# Designing a minibinder against a thioredoxin family protein

The target was a thioredoxin family protein from a Flavobacteriales bacterium, possibly a single domain of it.

Target sequence: MFTKKNYISLFIIFLLSYNSYSQKEGWLTGFPDVFEKSIKENKPIMANFTGSDWCGWCIRLDKAVFQTEEFKKWAKENVILLELDFPRRKKLEPNLEATNNELQNIFQVRGFPTVWIFSVTKTEDDKFSINANLSNPFQKMGYMGSAKDFISKADYIIEKMNEIY

Starting binder sequence: MSEVVDPSGVRLQVRRQRIPYKGEERIQVVVRIHNLNSDELSVDIPFIFEENAEEEIEKILEFVRELLGSERLVERLRGLLEEELERVR

Modelled complex:
């Protein structure tokens, strides 16, 4: 017997996968979808902890790096982009807000913008494990005003990650 | 693999594995934290014991202290990491 509950669950999953354009082009929000995509494509996650509607340096970073064609081309080939927004002038969906807060706590992010590059694996019991050197955070970046410099640093981080992971 | 389980349900695991690093085979130690907020997500914190191994242990213990807020878990983890350091020396 097929129930309305099954349809609602499938519909919610489909909506999350389909993504309305309340979010930035090329950037995913929430998990587990971003973790699954990272594993499927064998690409690390680049997570941007940001305050999209109040953080001046975050807005500058977006214009100087994330909106450039050079970065967009590089990112498509190299990372899965995750936006972790902490807005002050709008309210996120409760589940998304909880997800963003959980990752902020895990990565102990205390200022914005903060960008982390990390990897995810699936454990034997079909759960996710975040792999990041959280105690000695070489995988973290702050504001940079040049897409070229940002990409060079990101490439260096990924190379170092491949040596350790 | 060594494990510490707290009455709160948080689990810490320490494991070791061999990795290629700077042209050598090195021993990597991984601290895994389970049940932080849910059963669905764990966190792996890898490191390689180098000449600064004691300093690296203190860094991960401080991180764990800030994350979990449990001196009991920190001291149990210290014991496990010091055992692993002895095994690689």
């Amino acid at each position: 017997m097929f129930t309305k509950k099954n349809y609602i669950s499938l519909f919610i999953i489909f909506l999350l996968s389909y993504n309305s354009y309340s979010q930035k082009e090329g950037w995913l929000t929430g998990f587990p979808d971003v973790f699954e995509k990272s594993i499927k494509e064998n690409k690390p996650i680049m997570a941007n902890f940001t305050g999209s509607d109040w953080c001046g340096w975050c807005i500058r970073l977006d214009k100087a790096v994330f909106q450039t064609e050079e970065f967009k081309k590089w990112a498509k080939e190299n990372v899965i982009l995750l936006e972790l927004d902490f807005p002050r002038r709008k309210k996120l969906e409760p589940n998304l807000e909880a997800t963003n807060n959980e990752l902020q706590n895990i990565f102990q992010v205390r200022g914005f913008p903060t960008v982390w590059i990390f990897s995810v694996t699936k454990t034997e019991d079909d759960k996710f494990s975040i792999n990041a050197n959280l105690s000695n955070p070489f995988q973290k970046m702050g504001y940079m005003g040049s897409a070229k410099d940002f990409i060079s640093k990101a490439d260096y981080i990924i190379e170092k990650m491949n040596e350790i992971y | 693999m060594s494990e510490v389980v707290d009455p709160s349900g948080v689990r810490l695991q320490v494991r070791r594995q061999r990795i290629p690093y700077k042209g050598e085979e090195r021993i990597q130690v991984v601290v895994r934290i389970h049940n932080l907020n849910s059963d669905e997500l764990s966190v792996d914190i890898p490191f390689i014991f180098e000449e600064n191994a004691e300093e690296e242990i203190e860094k991960i213990l401080e991180f764990v202290r800030e994350l979990l807020g449990s001196e009991r878990l920190v001291e149990r983890l210290r014991g496990l990491l010091e055992e692993e350091l002895e095994r690689v020396r």

Nothing was measured in the lab: every structure was computed, and every effect was judged from the predicted interface.

## The loop before strand 4

The first mutant carried L41H, in a binder loop where leucine lay against target F31, F35, F128 and I130. It was predicted to destabilize the complex severely. The binder could no longer be placed reliably, probably because polar histidine suited this hydrophobic patch poorly.

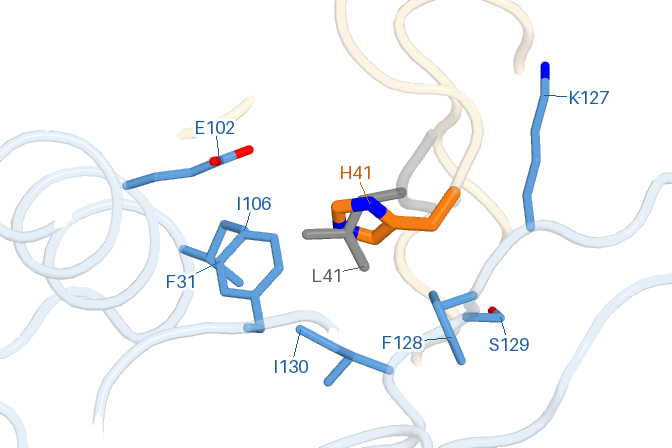
L41H overlaid on the parent's pose near target F31, F128 and I130, with the old side chain gray, the new one orange and target residues blue. Only one of the repeated predictions is pictured each time, with dashes for its possible hydrogen bonds; some don't hold up in repeat predictions, and the text doesn't count them.

The next mutant combined L41V, D44H and K59R. Binder D44, on strand 4, hydrogen-bonded to target S129 and paired its backbone with target I130 and A132, while K59, on helix 1, grazed target S135 and N136. Together the substitutions were predicted to destabilize the complex. The shorter V41 reached only target F31 and I130, H44 lost the bonds to S129 and A132, and R59 stayed peripheral. Poorer packing or weaker strand pairing could have been responsible.

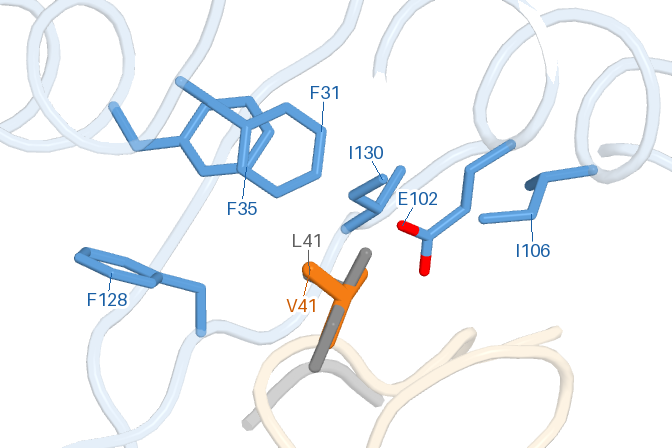
L41V among target F31, F35, F128 and I130.

## Helix 1 and the edges of the interface

F63Y altered a helix 1 residue that rested on target Q108, L134 and S135. Predicted to stabilize the complex, this mutant became the parent sequence. Y63 kept that packing and added hydrogen bonds to the backbone of target I106 and, through its own backbone, to target Q108. Tyrosine likely helped by supplying a hydroxyl without giving up the large ring.

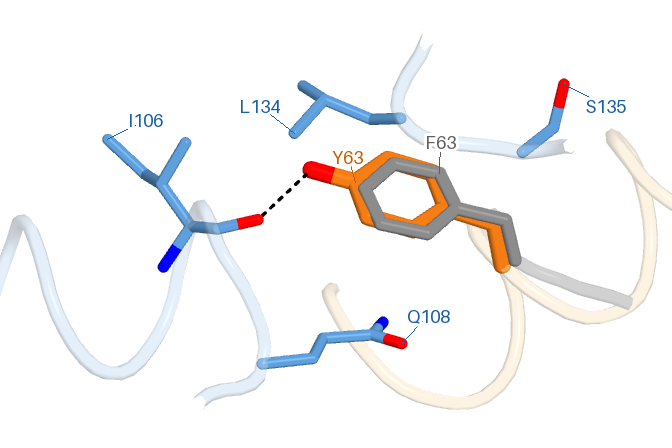
F63Y with target I106, Q108, L134 and S135.

S38A removed a hydroxyl from a binder loop residue that only brushed target E102. Predicted stability hardly moved, and the parent sequence was kept. A38 made no lasting contact, suggesting that the serine had contributed little.

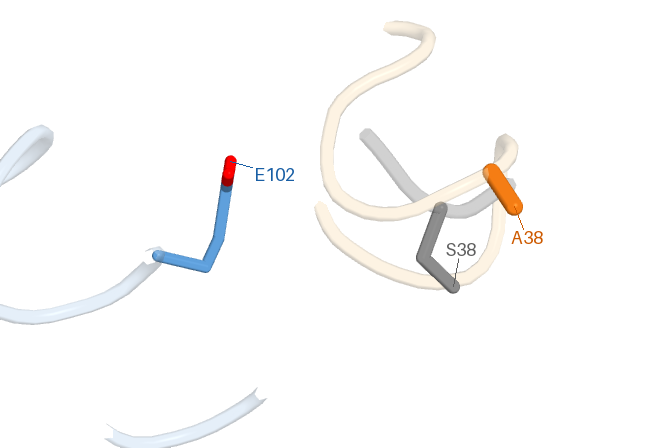
S38A beside target E102.

On binder strand 3, Q28M replaced a glutamine that hydrogen-bonded to the backbone of target I164. The complex was predicted to be about as stable as before, so methionine was not adopted. M28 merely skimmed I164, while binder Y21 gained contact with target E163 and binder L41 with target F31. The lost bond was apparently minor or compensated.

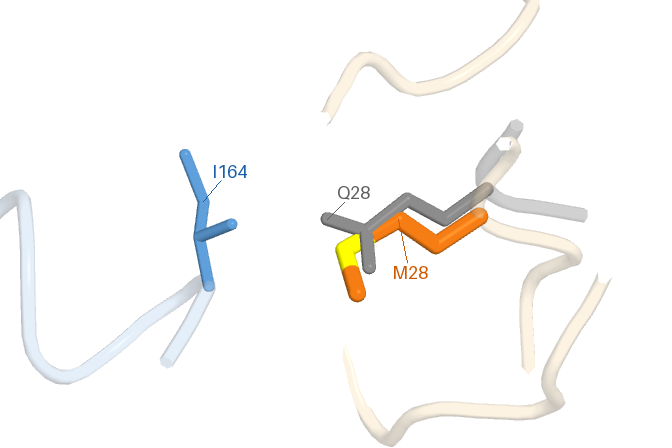
Q28M beside target I164.

R32S, V43N and K59Q came together. Binder R32, on strand 3, lightly touched target T123 and S129, V43 on strand 4 sat against target I106, and K59 leaned on target S135. The prediction was a large destabilization, with no dependable binding arrangement. Placing a polar amide against I106 was one plausible cause, but no substitution was isolated.

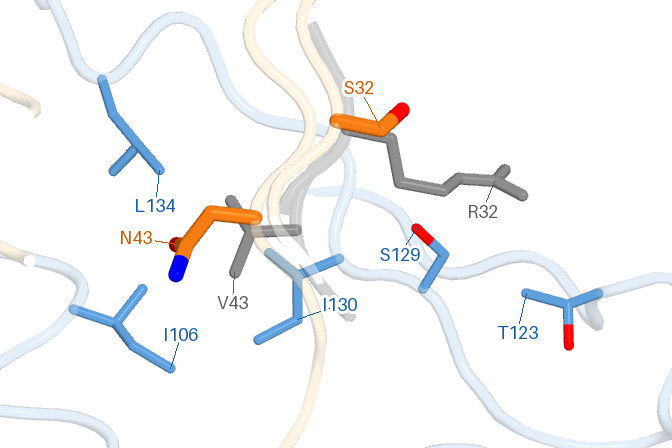
V43N and R32S overlaid on the parent's pose near target I106, T123, S129, I130 and L134.

Another mutant joined Q28A, N37R and Y63H. Binder Q28 bonded to the backbone of target I164, loop residue N37 grazed target E102, and Y63 both packed and hydrogen-bonded around target Q108. This set was predicted to destabilize the complex strongly. A28 lost contact and R37 settled against E102. H63 still bonded to the backbone of target I106 but lost the bond to Q108 and the packing on target S135. The smaller ring may have filled the site less well, though the other substitutions could share the blame.

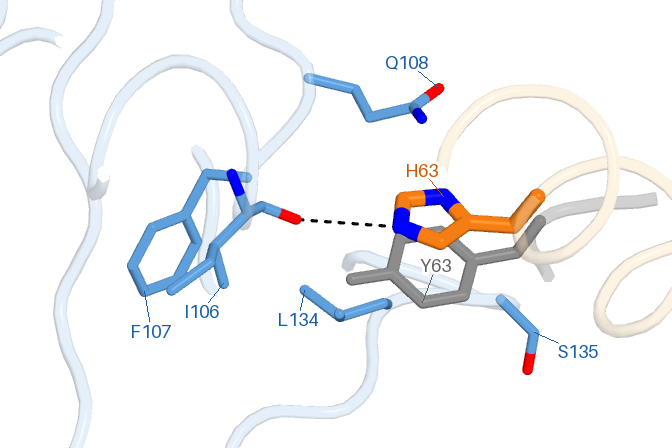
Y63H with target I106, F107, Q108, L134 and S135.

## The loop, its flanking strands and the rim

L36F enlarged a binder loop residue that lay on target I106. The substitution was predicted to stabilize the complex and joined Y63 in the parent sequence. F36 still rested on I106, and neighboring binder N37 gained a hydrogen bond to target E102. The broad ring may have covered I106 better or steadied the loop.

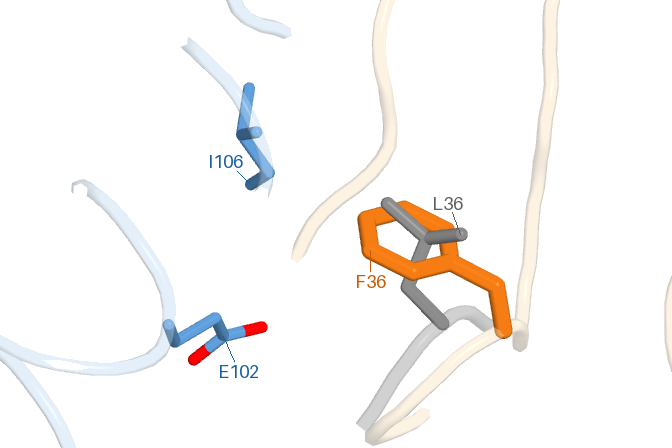
L36F near target E102 and I106.

D44N neutralized the strand 4 aspartate that bonded to target S129, rested on target N131 and paired with the backbone of target I130 and A132. Stability was predicted to stay much the same, and D44 was retained. N44 preserved those interactions and added a bond to N131, while binder L41 lost contact with I130. Shape and hydrogen bonding seemed to matter more here than charge.

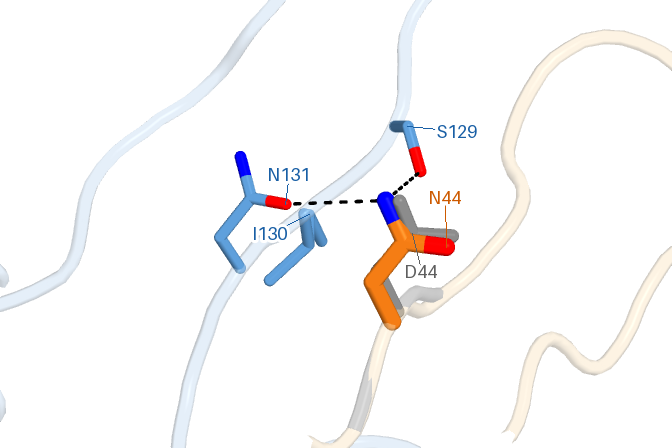
D44N with target S129, I130 and N131.

K22E reversed the charge of a binder loop residue at the fringe of target E163. It was predicted to destabilize the complex. E22 held no steady contact, and repulsion between the glutamates was a reasonable explanation, since charges interact even without close packing.

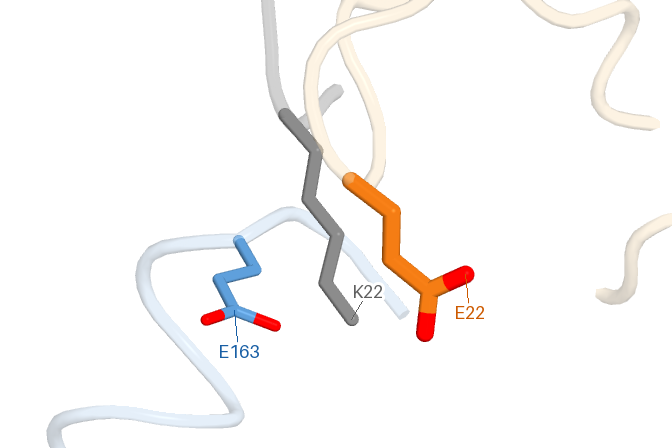
K22E near target E163.

L41I moved the branch point of the binder side chain that now lay against target F35, I106, F128 and I130. Destabilization was the predicted result. I41 touched target F31, F35 and I130 but left I106 and F128. Binder N37 also lost its hold on target E102, and binder D39 its salt bridge to target K127. Branching next to the backbone probably shifted the loop, so hydrophobicity alone seemed insufficient.

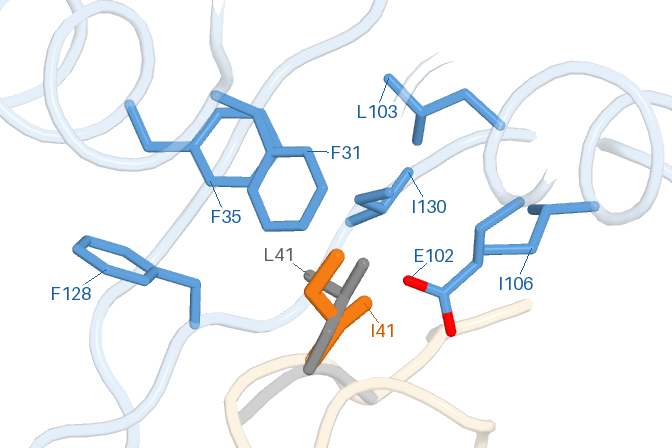
L41I among target F31, F35, I106, F128 and I130.

N37Q lengthened the binder amide that hydrogen-bonded to and packed against target E102. The complex was predicted to lose stability. Q37 made only glancing contact, suggesting that the extra methylene put the amide out of position.

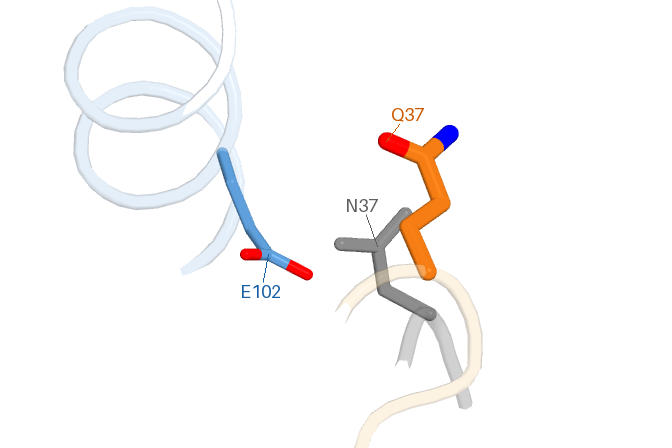
N37Q beside target E102.

R32F put an aromatic ring on binder strand 3, where arginine had just reached target T123 and S129. A severe destabilization was predicted, and the binder had no trustworthy placement. Such light contacts did not explain so large an effect. Arginine may have supported the binder's own structure, which would also fit the earlier mutant containing R32S.

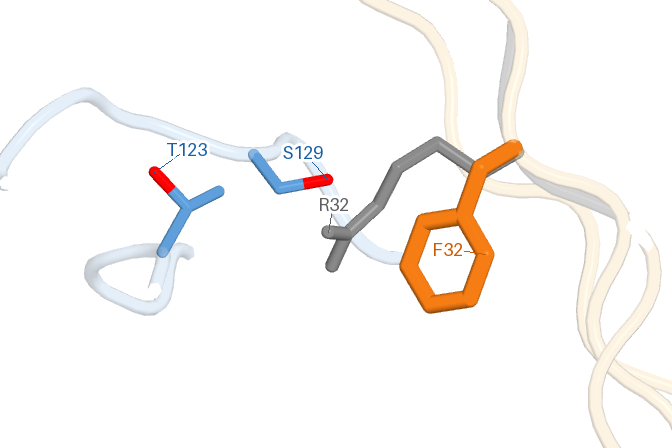
R32F overlaid on the parent's pose near target T123 and S129.

I19A, L41Y and E66D were introduced together. Binder I19, on strand 2, brushed target I164, L41 occupied the hydrophobic patch, and E66 on helix 1 formed a salt bridge with target R110. The combination was predicted to destabilize the complex. A19 lost contact and the shorter D66 lost the bridge. Y41 covered the patch and bonded to target E102, but binder N37 lost its own bond there. Tyrosine may have disturbed the loop, though its effect could not be separated from the others.

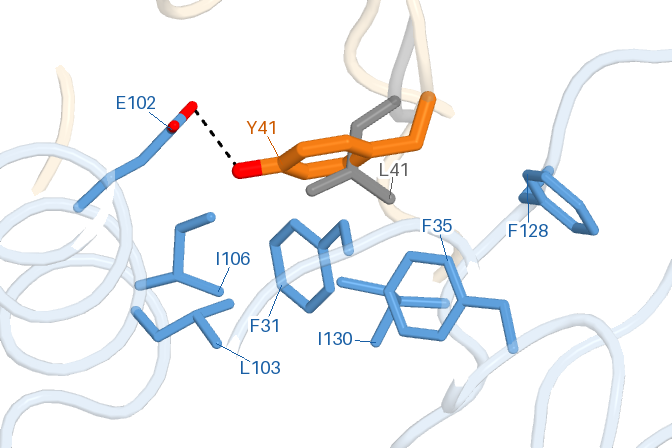
L41Y among target F31, F35, E102, I106, F128 and I130.

## The loop and the target's charged surface

Q17R, H34S and D39N made up the next mutant. Binder Q17 on strand 2 and H34 on strand 3 had no lasting target contacts, whereas loop residue D39 held target K127 through a backbone hydrogen bond and a salt bridge. The set was predicted to stabilize the complex, and all three substitutions entered the parent sequence.

R17 grazed target I164 and Y165, and S34 remained out of contact. N39 now lay against target F31 and E102, hydrogen-bonding to the latter. Binder E40 took over the K127 salt bridge but lost its backbone pairing with target F128, and binder L41 left target F128 and I130. Removing a negative charge may have let the loop approach E102, but no substitution could be credited alone.

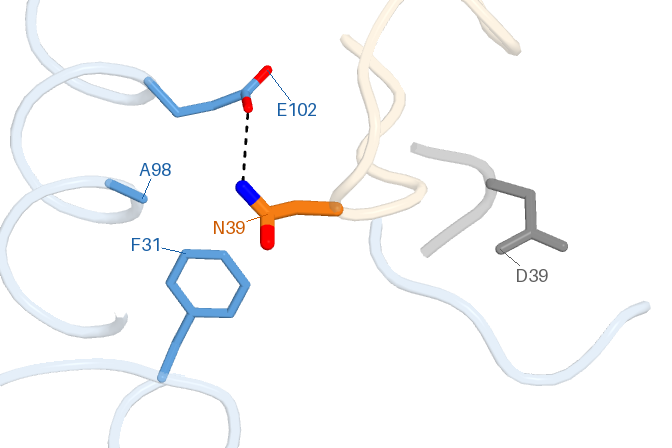
D39N near target F31, A98 and E102, with the previous binder overlaid on the new pose.

E66Q neutralized the helix 1 glutamate that rested on target Q108 and formed a salt bridge with target R110. No appreciable change in stability was predicted, and the parent sequence stood. Q66 kept the Q108 contact without the bridge, implying that this charge pair added little.

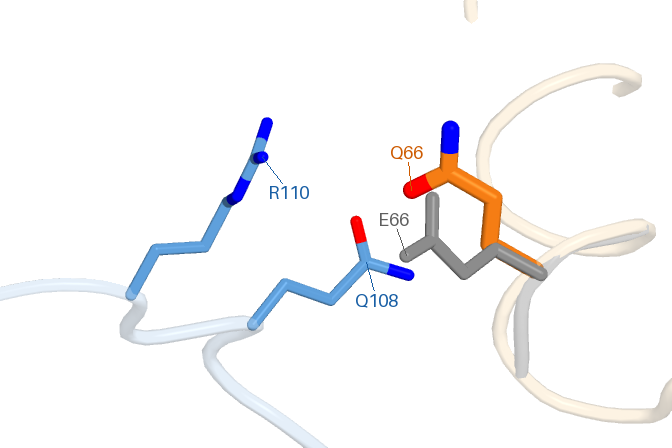
E66Q with target Q108 and R110.

## The whole interface

The best design carried Q17R, H34S, L36F, D39N and F63Y. Its interface was modelled with confidence, and it was predicted to form a much more stable complex than the starting binder.

Final binder sequence: MSEVVDPSGVRLQVRRRRIPYKGEERIQVVVRISNFNSNELSVDIPFIFEENAEEEIEKILEYVRELLGSERLVERLRGLLEEELERVR

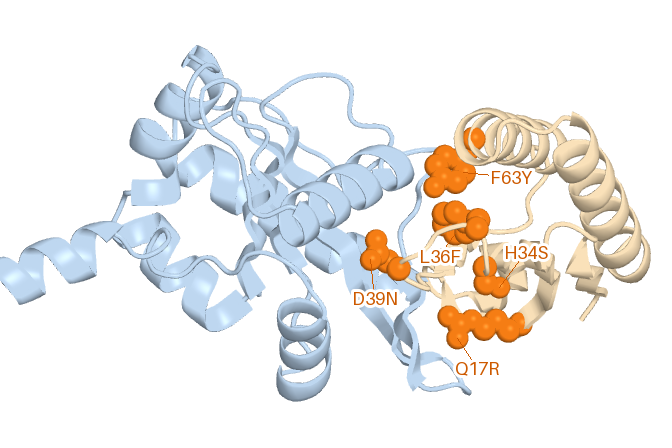
The final complex, with the target pale blue, the binder pale orange and side chains that differ from the start as orange spheres.

The predictions favored a binder that paired strand 4, through S42 and D44, with the backbone of target F128, I130 and A132, and surrounded that pairing with hydrophobic packing. Binder position 41 favored leucine against target F31, F35 and I106. Position 36 favored phenylalanine on target I106, which binder V43 also covered. On helix 1, position 63 favored tyrosine, packing on target Q108, L134 and S135 while bonding to the I106 backbone.

Facing target E102, the predictions favored asparagine at binder position 37 and, as part of a combined change, at 39. Position 44 accepted aspartate or asparagine, and the tested single substitutions at 28, 38 and 66 made little difference. The predictions argued against histidine or isoleucine at binder position 41, a longer amide at 37, a negative charge at 22 near target E163, and phenylalanine in place of R32.